The target is MmcQ, a bacterial protein, and the binder is a nanobody (VHH) of 123 residues. The site on MmcQ is mostly helical, with a few loops alongside, and it mixes hydrophobic side chains with several glutamates.

Target sequence: MDKTALFTWLDQRFSTKPEYLFKKHPEYAVFRHLKNKKWYALYMEVYPSVFNIDKQETWPILNVKLNPELIELLRLQPGYYPAYHMNKNYWLSIHLTAITLEELIPLIEESYYLTMEKRKK

Starting binder sequence: EVQLVESGGGLVQPGGSLRLSCAASVLTFSYYYMSWVRQAPGKGLEWIGVISTDGSTDYNPSLKSLVTISRDNSKNTLYLQMNSLRAEDTATYYCARLIAIRGVLIYITFGIWGQGTTVTVSS

Structure prediction before any mutation:
């Protein structure tokens, strides 16, 4: 999935714009809820060596928050990796060029809903 | 807020038919596999079947001749057609979304906050 298409979709779906919060990584983009300000996604461009893969080009990576059980299942599949920069028990790194839109959208929506303000009961 | 809202239940005579609906909101519905499950009074959950993003279906073999699952992605709605209903089909019926990876069912979530829709088959 192309970076521009992803950011356009996030804006259309959740009304969220990218926030560029990292001086040493100006390409990293945070996506957060408007109300509670929690992050639901982090876009990065990283060398795959952070996942022990020997490639010389950067990969477009999206971090999303998921249930630990789902993370354990997904990281067994090509294109899904233990989260870079975030808690690996609750976040997953997704290689955007290895994953179809049909697989990606449900995972982004799950991250968005897990990071929403919950009803108190 | 993600919502799955079941409807279409009611009282029906044995041998009758019903079509249940599940309205999905806040979801990009066309990207999800969807499922129907039911729970008879005092019993556990029983899987009815699943429908993929392209409309392909797979059913619990014991129910396959009685049920048809369909979807209308333009209306964000999942359907369950039930025919030749019997007293043992009395249950609360729930819809659920699935997260499917590589065409394999990996993660099942139910619409836990939905109330379901109750079907009673009785004279």
């Amino acid at each position: 999935m192309d970076k521009t298409a992803l950011f356009t979709w996030l804006d259309q779906r959740f009304s969220t714009k990218p926030e560029y919060l990292f001086k040493k990584h100006p390409e990293y983009a945070v996506f957060r809820h408007l109300k509670n300000k929690k992050w639901y996604a982090l876009y990065m461009e990283v060398y795959p060596s952070v996942f022990n893969i020997d490639k010389q080009e950067t990969w477009p990576i999206l971090n999303v928050k998921l249930n630990p059980e789902l993370i354990e299942l997904l990281r067994l599949q090509p294109g899904y990796y233990p989260a870079y920069h975030m808690n690996k028990n609750y976040w997953l790194s997704i290689h955007l060029t290895a994953i179809t839109l049909e697989e990606l959208i449900p995972l982004i929506e799950e991250s968005y809903y897990l990071t929403m303000e919950k009803r108190k009961k | 807020e993600v919502q799955l809202v079941e409807s279409g239940g009611g009282l029906v005579q044995p041998g009758g038919s019903l079509r249940l609906s599940c309205a999905a909101s806040v979801l990009t519905f066309s990207y999800y596999y969807m499922s129907w499950v039911r729970q008879a009074p005092g019993k556990g959950l029983e899987w009815i079947g699943v429908i993929s993003t392209d409309g392909s279906t797979d059913y619990n073999p014991s129910l396959k001749s009685l049920v048809t699952i369909s979807r209308d992605n333009s209306k964000n709605t999942l359907y369950l057609q039930m025919n030749s209903l019997r007293a043992e089909d009395t249950a609360t019926y729930y819809c659920a979304r699935l997260i499917a990876i590589r065409g394999v069912l990996i993660y099942i979530t139910f619409g836990i906050w939905g109330q379901g829709t109750t079907v009673t088959v009785s004279s």

All the structures and outcomes here are computed predictions, judged at the binding interface, and none has been measured. Residues are numbered sequentially along each chain, not by an antibody scheme.

In the starting model, the binder's CDR1 lies along the target helix that carries E102, I105, P106 and E109, and it also reaches target R13. CDR3 meets target E103, L107 and E110 and extends to L73, L74 and the loop at P78. Each trial makes one change to the working design, meaning the best-ranked variant so far.

If R97T goes into the binder, is the complex with the target more or less stable? It is predicted to be about equally stable. Binder R97, in CDR3, forms a salt bridge with target E110, whereas the short, neutral threonine has no lasting contact with the target. Binder T28 also loses its packing against target I105. The salt bridge seems to add little net benefit, perhaps because pairing two charges costs them some of their contact with water. The working design keeps R97.

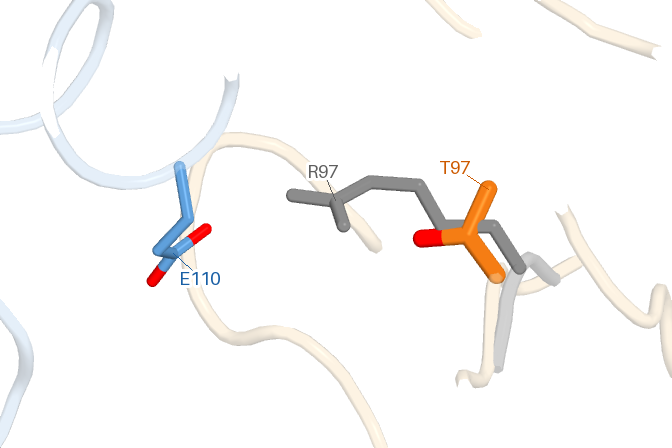
R97T beside target E110, with the old side chain in gray, the new one in orange and the target residue in blue. Each close-up shows one of several predicted models, with close polar atoms joined by dashes; the description keeps to bonds found in a majority of the models.

Does binding survive R102I intact? No, it is predicted to weaken greatly. Binder R102, in CDR3, lies against target E103, forms a salt bridge with it and hydrogen-bonds to it through its own backbone. It also hydrogen-bonds to the backbone of target P78. The isoleucine cannot be placed reliably, so its contacts are unknown, but losing the positive charge beside E103 is a likely cause. The change is dropped.

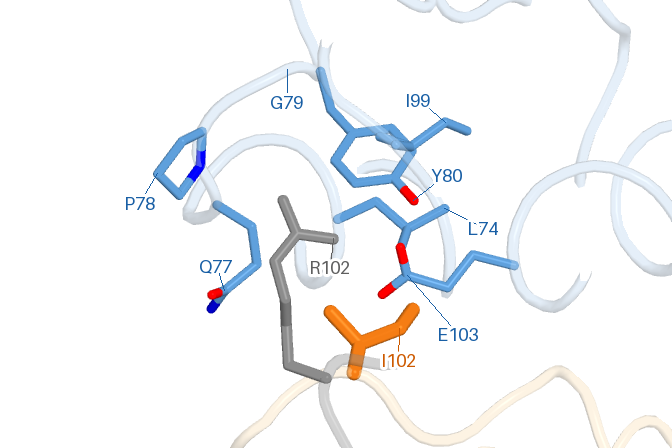
R102I among target L74, Q77, P78, G79, Y80, I99 and E103.

What does Y31H do to binding? It impairs predicted binding. Binder Y31, in CDR1, rests its ring on target E102, I105 and P106. The position of the histidine is uncertain, so we can only infer that a smaller, more polar ring covers this partly hydrophobic patch less well. Y31 stays.

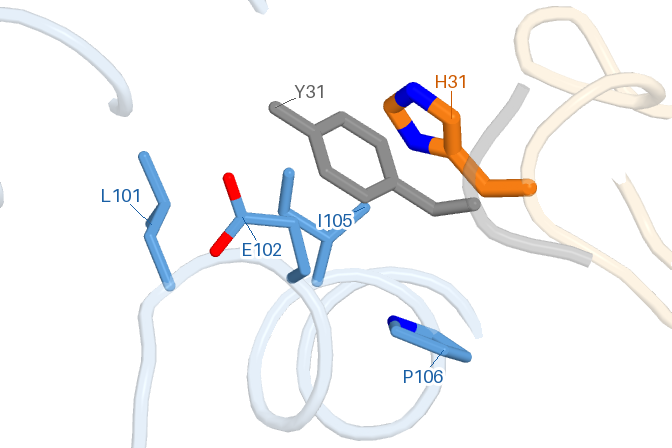
Y31H with target L101, E102, I105 and P106.

If we make A100N, do we lose affinity? No, we are predicted to gain it. Binder A100, in CDR3, has no persistent contact with the target, and the asparagine only grazes target E103. So faint a contact does not explain the gain, though an effect on the shape of the loop is possible. A100N enters the working design.

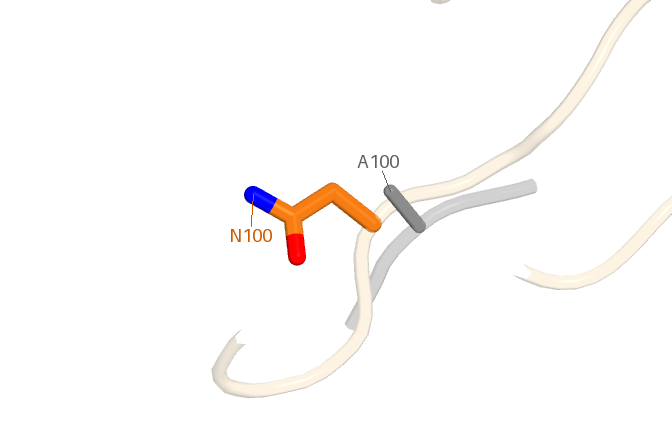
A100N, with no target residue near enough to be drawn.

Does I108F favour binding or disfavour it? Neither, it seems from the prediction. Binder I108, in CDR3, lies against target E110, and the larger phenylalanine extends that contact to target L70, P106 and L107. Binder V26 gains packing with target R13, as does binder I99 with target E103. However, binder R97 loses its salt bridge to target E110, and binder F110 leaves target L70. Gains and losses may cancel, and the working design keeps I108.

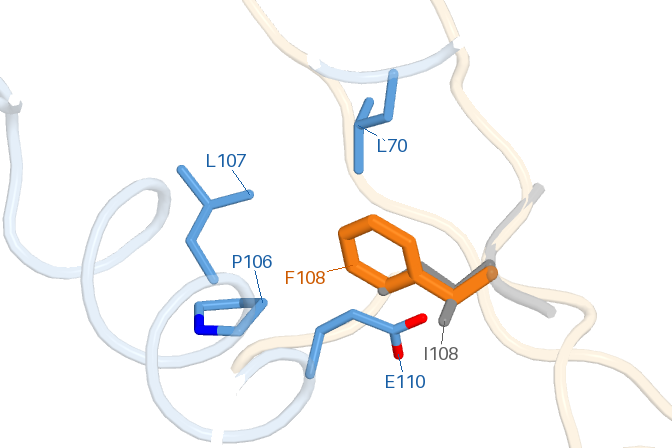
I108F with target L70, P106, L107 and E110.

With Y32N in the binder, is the complex more or less stable? It is computed to be less stable. Binder Y32, in CDR1, sits against target P106 and hydrogen-bonds to target E109. Asparagine only brushes P106 and makes no such bond. Although an amide can hydrogen-bond, this one is probably too short to reach the glutamate, and it has no ring to lay on the proline. The change is set aside.

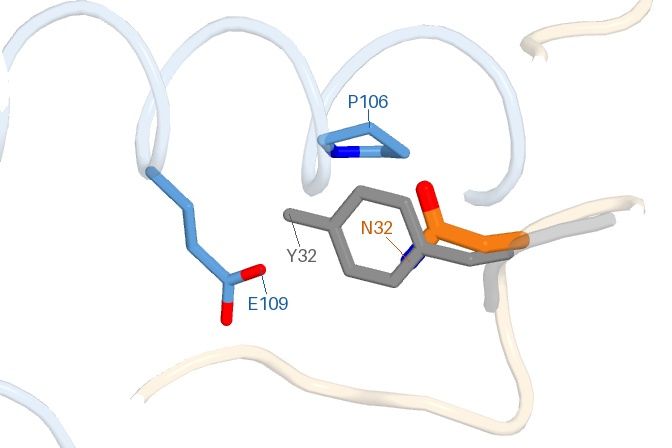
Y32N beside target P106 and E109.

Does binding come through R102K intact? Yes, and it is predicted to improve. In the binder's CDR3, lysine keeps the salt bridge to target E103. It gives up the hydrogen bond to the backbone of target P78 and the backbone hydrogen bond to E103, and it now packs against P78. Its slimmer, flexible side chain may fit better beside the proline while still supplying the charge, though the contacts alone do not settle this. R102K joins A100N in the working design.

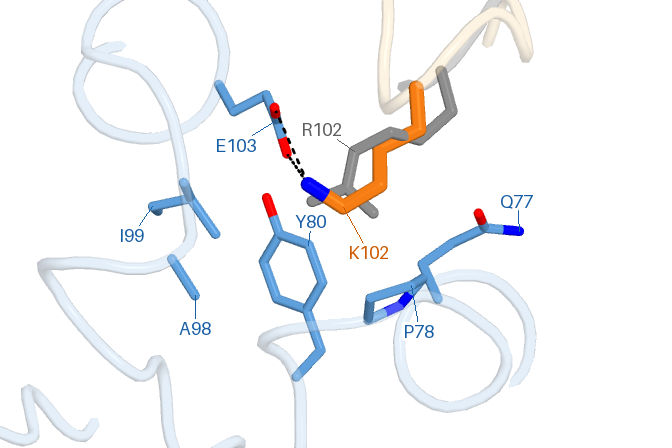
R102K among target Q77, P78, Y80, A98, I99 and E103.

How does I108Y affect binding? It impairs binding in the model. In this working design, binder I108 makes only light contact with target E110. Tyrosine packs against both target L70 and E110, while V2 in the binder's framework loses its contact with target Y113. That loss may contribute, or the hydroxyl may be costly to bury without a partner. More local packing is evidently no guarantee of a better rank, and the change is not kept.

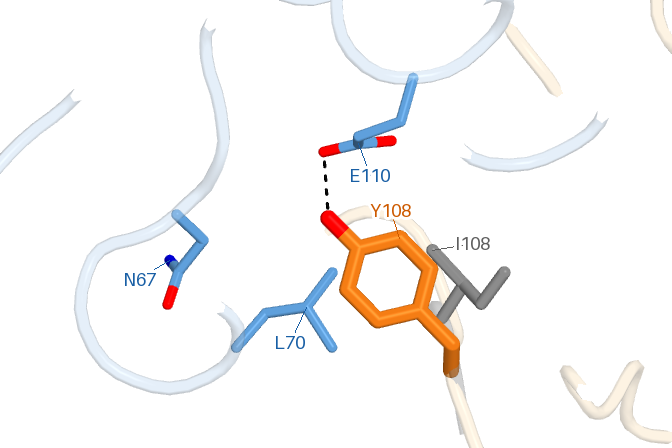
I108Y with target N67, L70 and E110.

Do we lose affinity by making V104T? No, predicted affinity is about the same. Binder V104, in CDR3, just skims target Q77, and the similarly shaped but more polar threonine makes no stable contact. The position appears peripheral, with little to gain or lose from this swap. V104 remains.

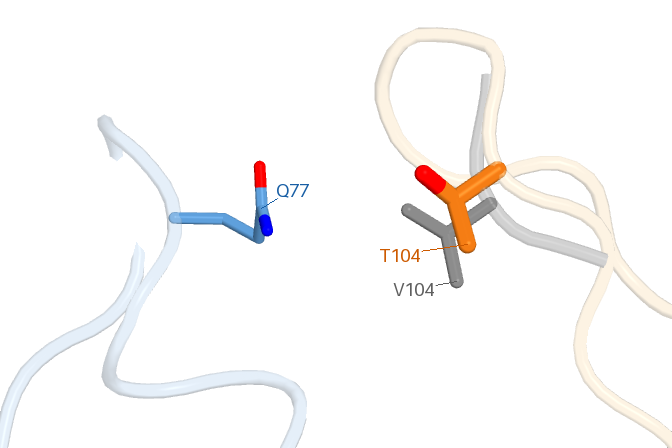
V104T near target Q77.

Is binding favoured or disfavoured by Y32M? The prediction disfavours it. Methionine at this CDR1 position only grazes target E109, losing both the tyrosine's hydrogen bond to it and the packing against target P106.

Other contacts shift too. Binder Y31 comes away from target L101 and P106, and binder F110 from target N67. New packing of binder T28 against target E109, and of binder I99 against target E103 and L107, apparently does not compensate. A flexible hydrophobic chain seems a poor substitute for a ring tipped with a hydroxyl, and Y32 stays.

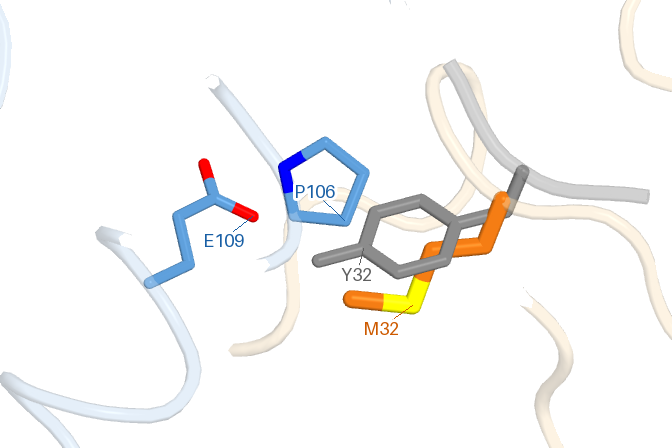
Y32M beside target P106 and E109.

If K102V goes into the binder, is the complex more or less stable? It is predicted to be far less stable. Binder K102 packs against target P78 and pairs with the charge of target E103. Valine does neither and makes only a backbone hydrogen bond to E103. This suggests that a backbone contact cannot stand in for the long, positively charged side chain. The working design keeps K102.

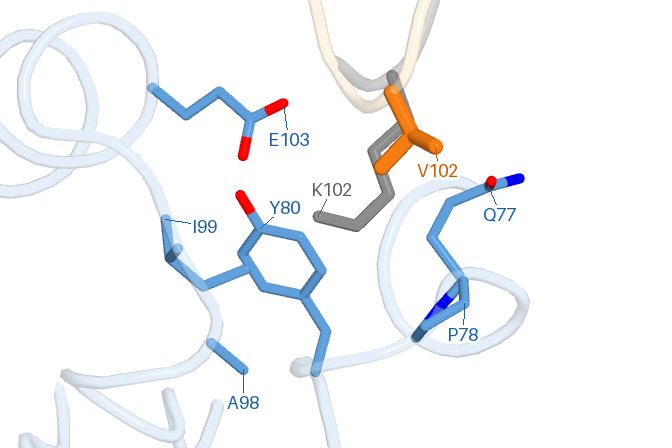
K102V among target Q77, P78, Y80, A98, I99 and E103.

Does binding survive Y32N intact now that the binder carries R102K? No, predicted binding weakens again. As before, the asparagine loses the hydrogen bond to target E109 and scarcely reaches target P106. This time binder V2 also parts from target Y113, and binder F110 from target N67 and L70. The preference for tyrosine holds in both backgrounds, so Y32 is retained.

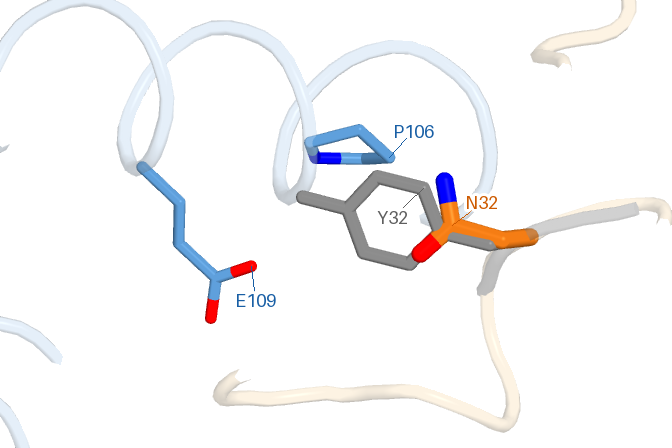
Y32N in the binder carrying R102K, with target P106 and E109.

What does T53H do to binding? It leaves predicted binding essentially unchanged. Binder T53, in CDR2, hydrogen-bonds to target E102 and lies against it, and histidine does the same. Either polar side chain seems able to serve this glutamate, despite their different shapes. T53 stays in the working design.

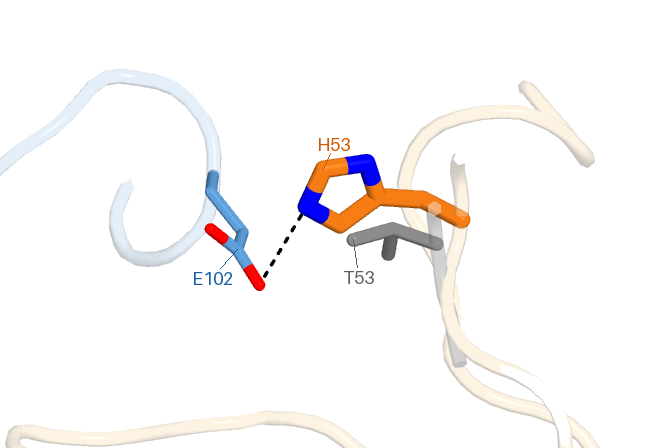
T53H beside target E102.

If we make K102L, do we lose affinity? Yes, predicted affinity falls sharply. At this CDR3 position, leucine preserves the lysine's packing against target P78 but cannot form its salt bridge with target E103. Isoleucine, valine and leucine all rank far below the charged residue they replace, which points to positive charge as the main requirement here. The change is dropped.

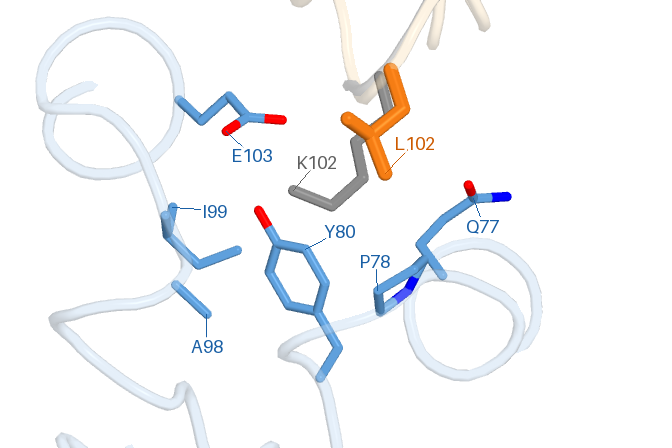
K102L among target Q77, P78, Y80, A98, I99 and E103.

Does T28N favour binding or disfavour it? It disfavours binding, by the prediction. Binder T28, in CDR1, hydrogen-bonds to target E109 through both side chain and backbone. Asparagine keeps these bonds, adds a hydrogen bond to target R13 and packs against target I105 and E109. Elsewhere, binder F110 gains contact with target E69, while binder V26 loses its packing against target Y113. The contacts look richer overall and do not explain the result. T28 is kept.

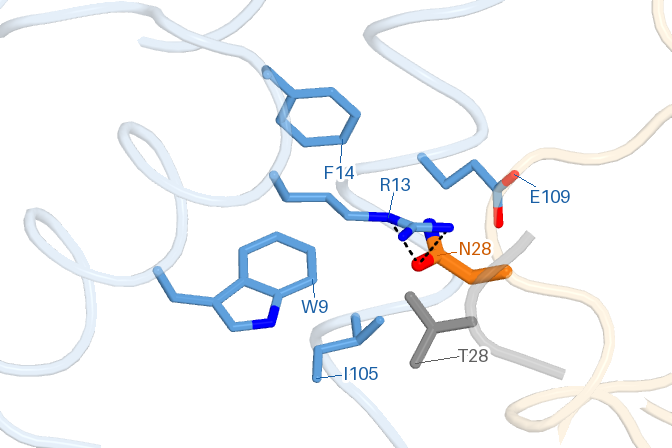
T28N with target W9, R13, F14, I105 and E109.

If I108F goes into the binder that carries A100N and R102K, is the complex more or less stable? It is predicted to be more stable. Where binder I108 only brushes target E110, phenylalanine packs against both target L70 and E110. Binder I99 also gains packing with target E103 and L107, and binder F110 with target E69.

The same change makes little difference when the binder has R102. Here it comes without the loss of binder R97's salt bridge or binder F110's contact with target L70, which may let the added packing pay off. Tyrosine ranks worse in this same background, which suggests that the ring suits the spot and the hydroxyl does not. I108F is carried forward.

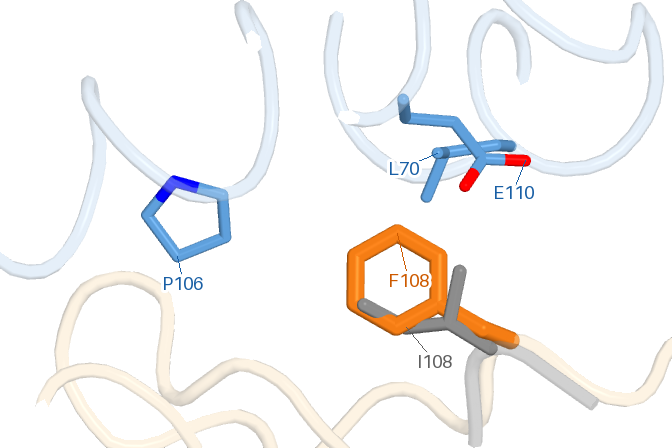
I108F in the binder carrying A100N and R102K, with target L70, P106 and E110.

The best design overall combines A100N, R102K and I108F, all in CDR3. Its predicted binding ranks far above that of the starting design, and its modelled interface is of moderate confidence.

Final binder sequence: EVQLVESGGGLVQPGGSLRLSCAASVLTFSYYYMSWVRQAPGKGLEWIGVISTDGSTDYNPSLKSLVTISRDNSKNTLYLQMNSLRAEDTATYYCARLINIKGVLIYFTFGIWGQGTTVTVSS

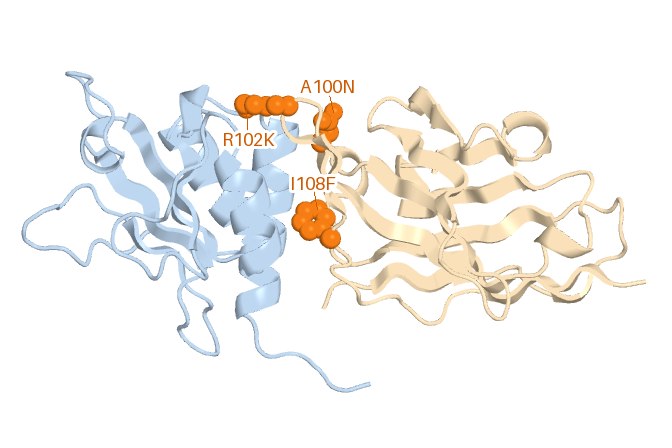
The whole final complex, with the target in pale blue, the binder in pale orange and the side chains changed by A100N, R102K and I108F as orange spheres.

Against this target, the predictions most strongly favour a positive charge at binder position 102, facing target E103, with lysine ahead of arginine. In the binder's CDR1 they favour Y31 over the patch around target I105 and P106, Y32 to span target P106 and E109, and T28 to hydrogen-bond with E109. In CDR3 they prefer asparagine to alanine at 100, for unclear reasons, and, with K102 present, phenylalanine at 108 against target L70 and E110. Binder I99, I101, I106 and F110 cover target leucines 70, 73, 74 and 107 in the model, although no trial tests them. The binder tolerates R97T, V104T and T53H individually, without gain.

The predictions argue above all against branched hydrophobic residues at binder position 102. They also disfavour histidine at 31, asparagine or methionine at 32, asparagine at 28 and tyrosine at 108, even though the last two add contacts of their own.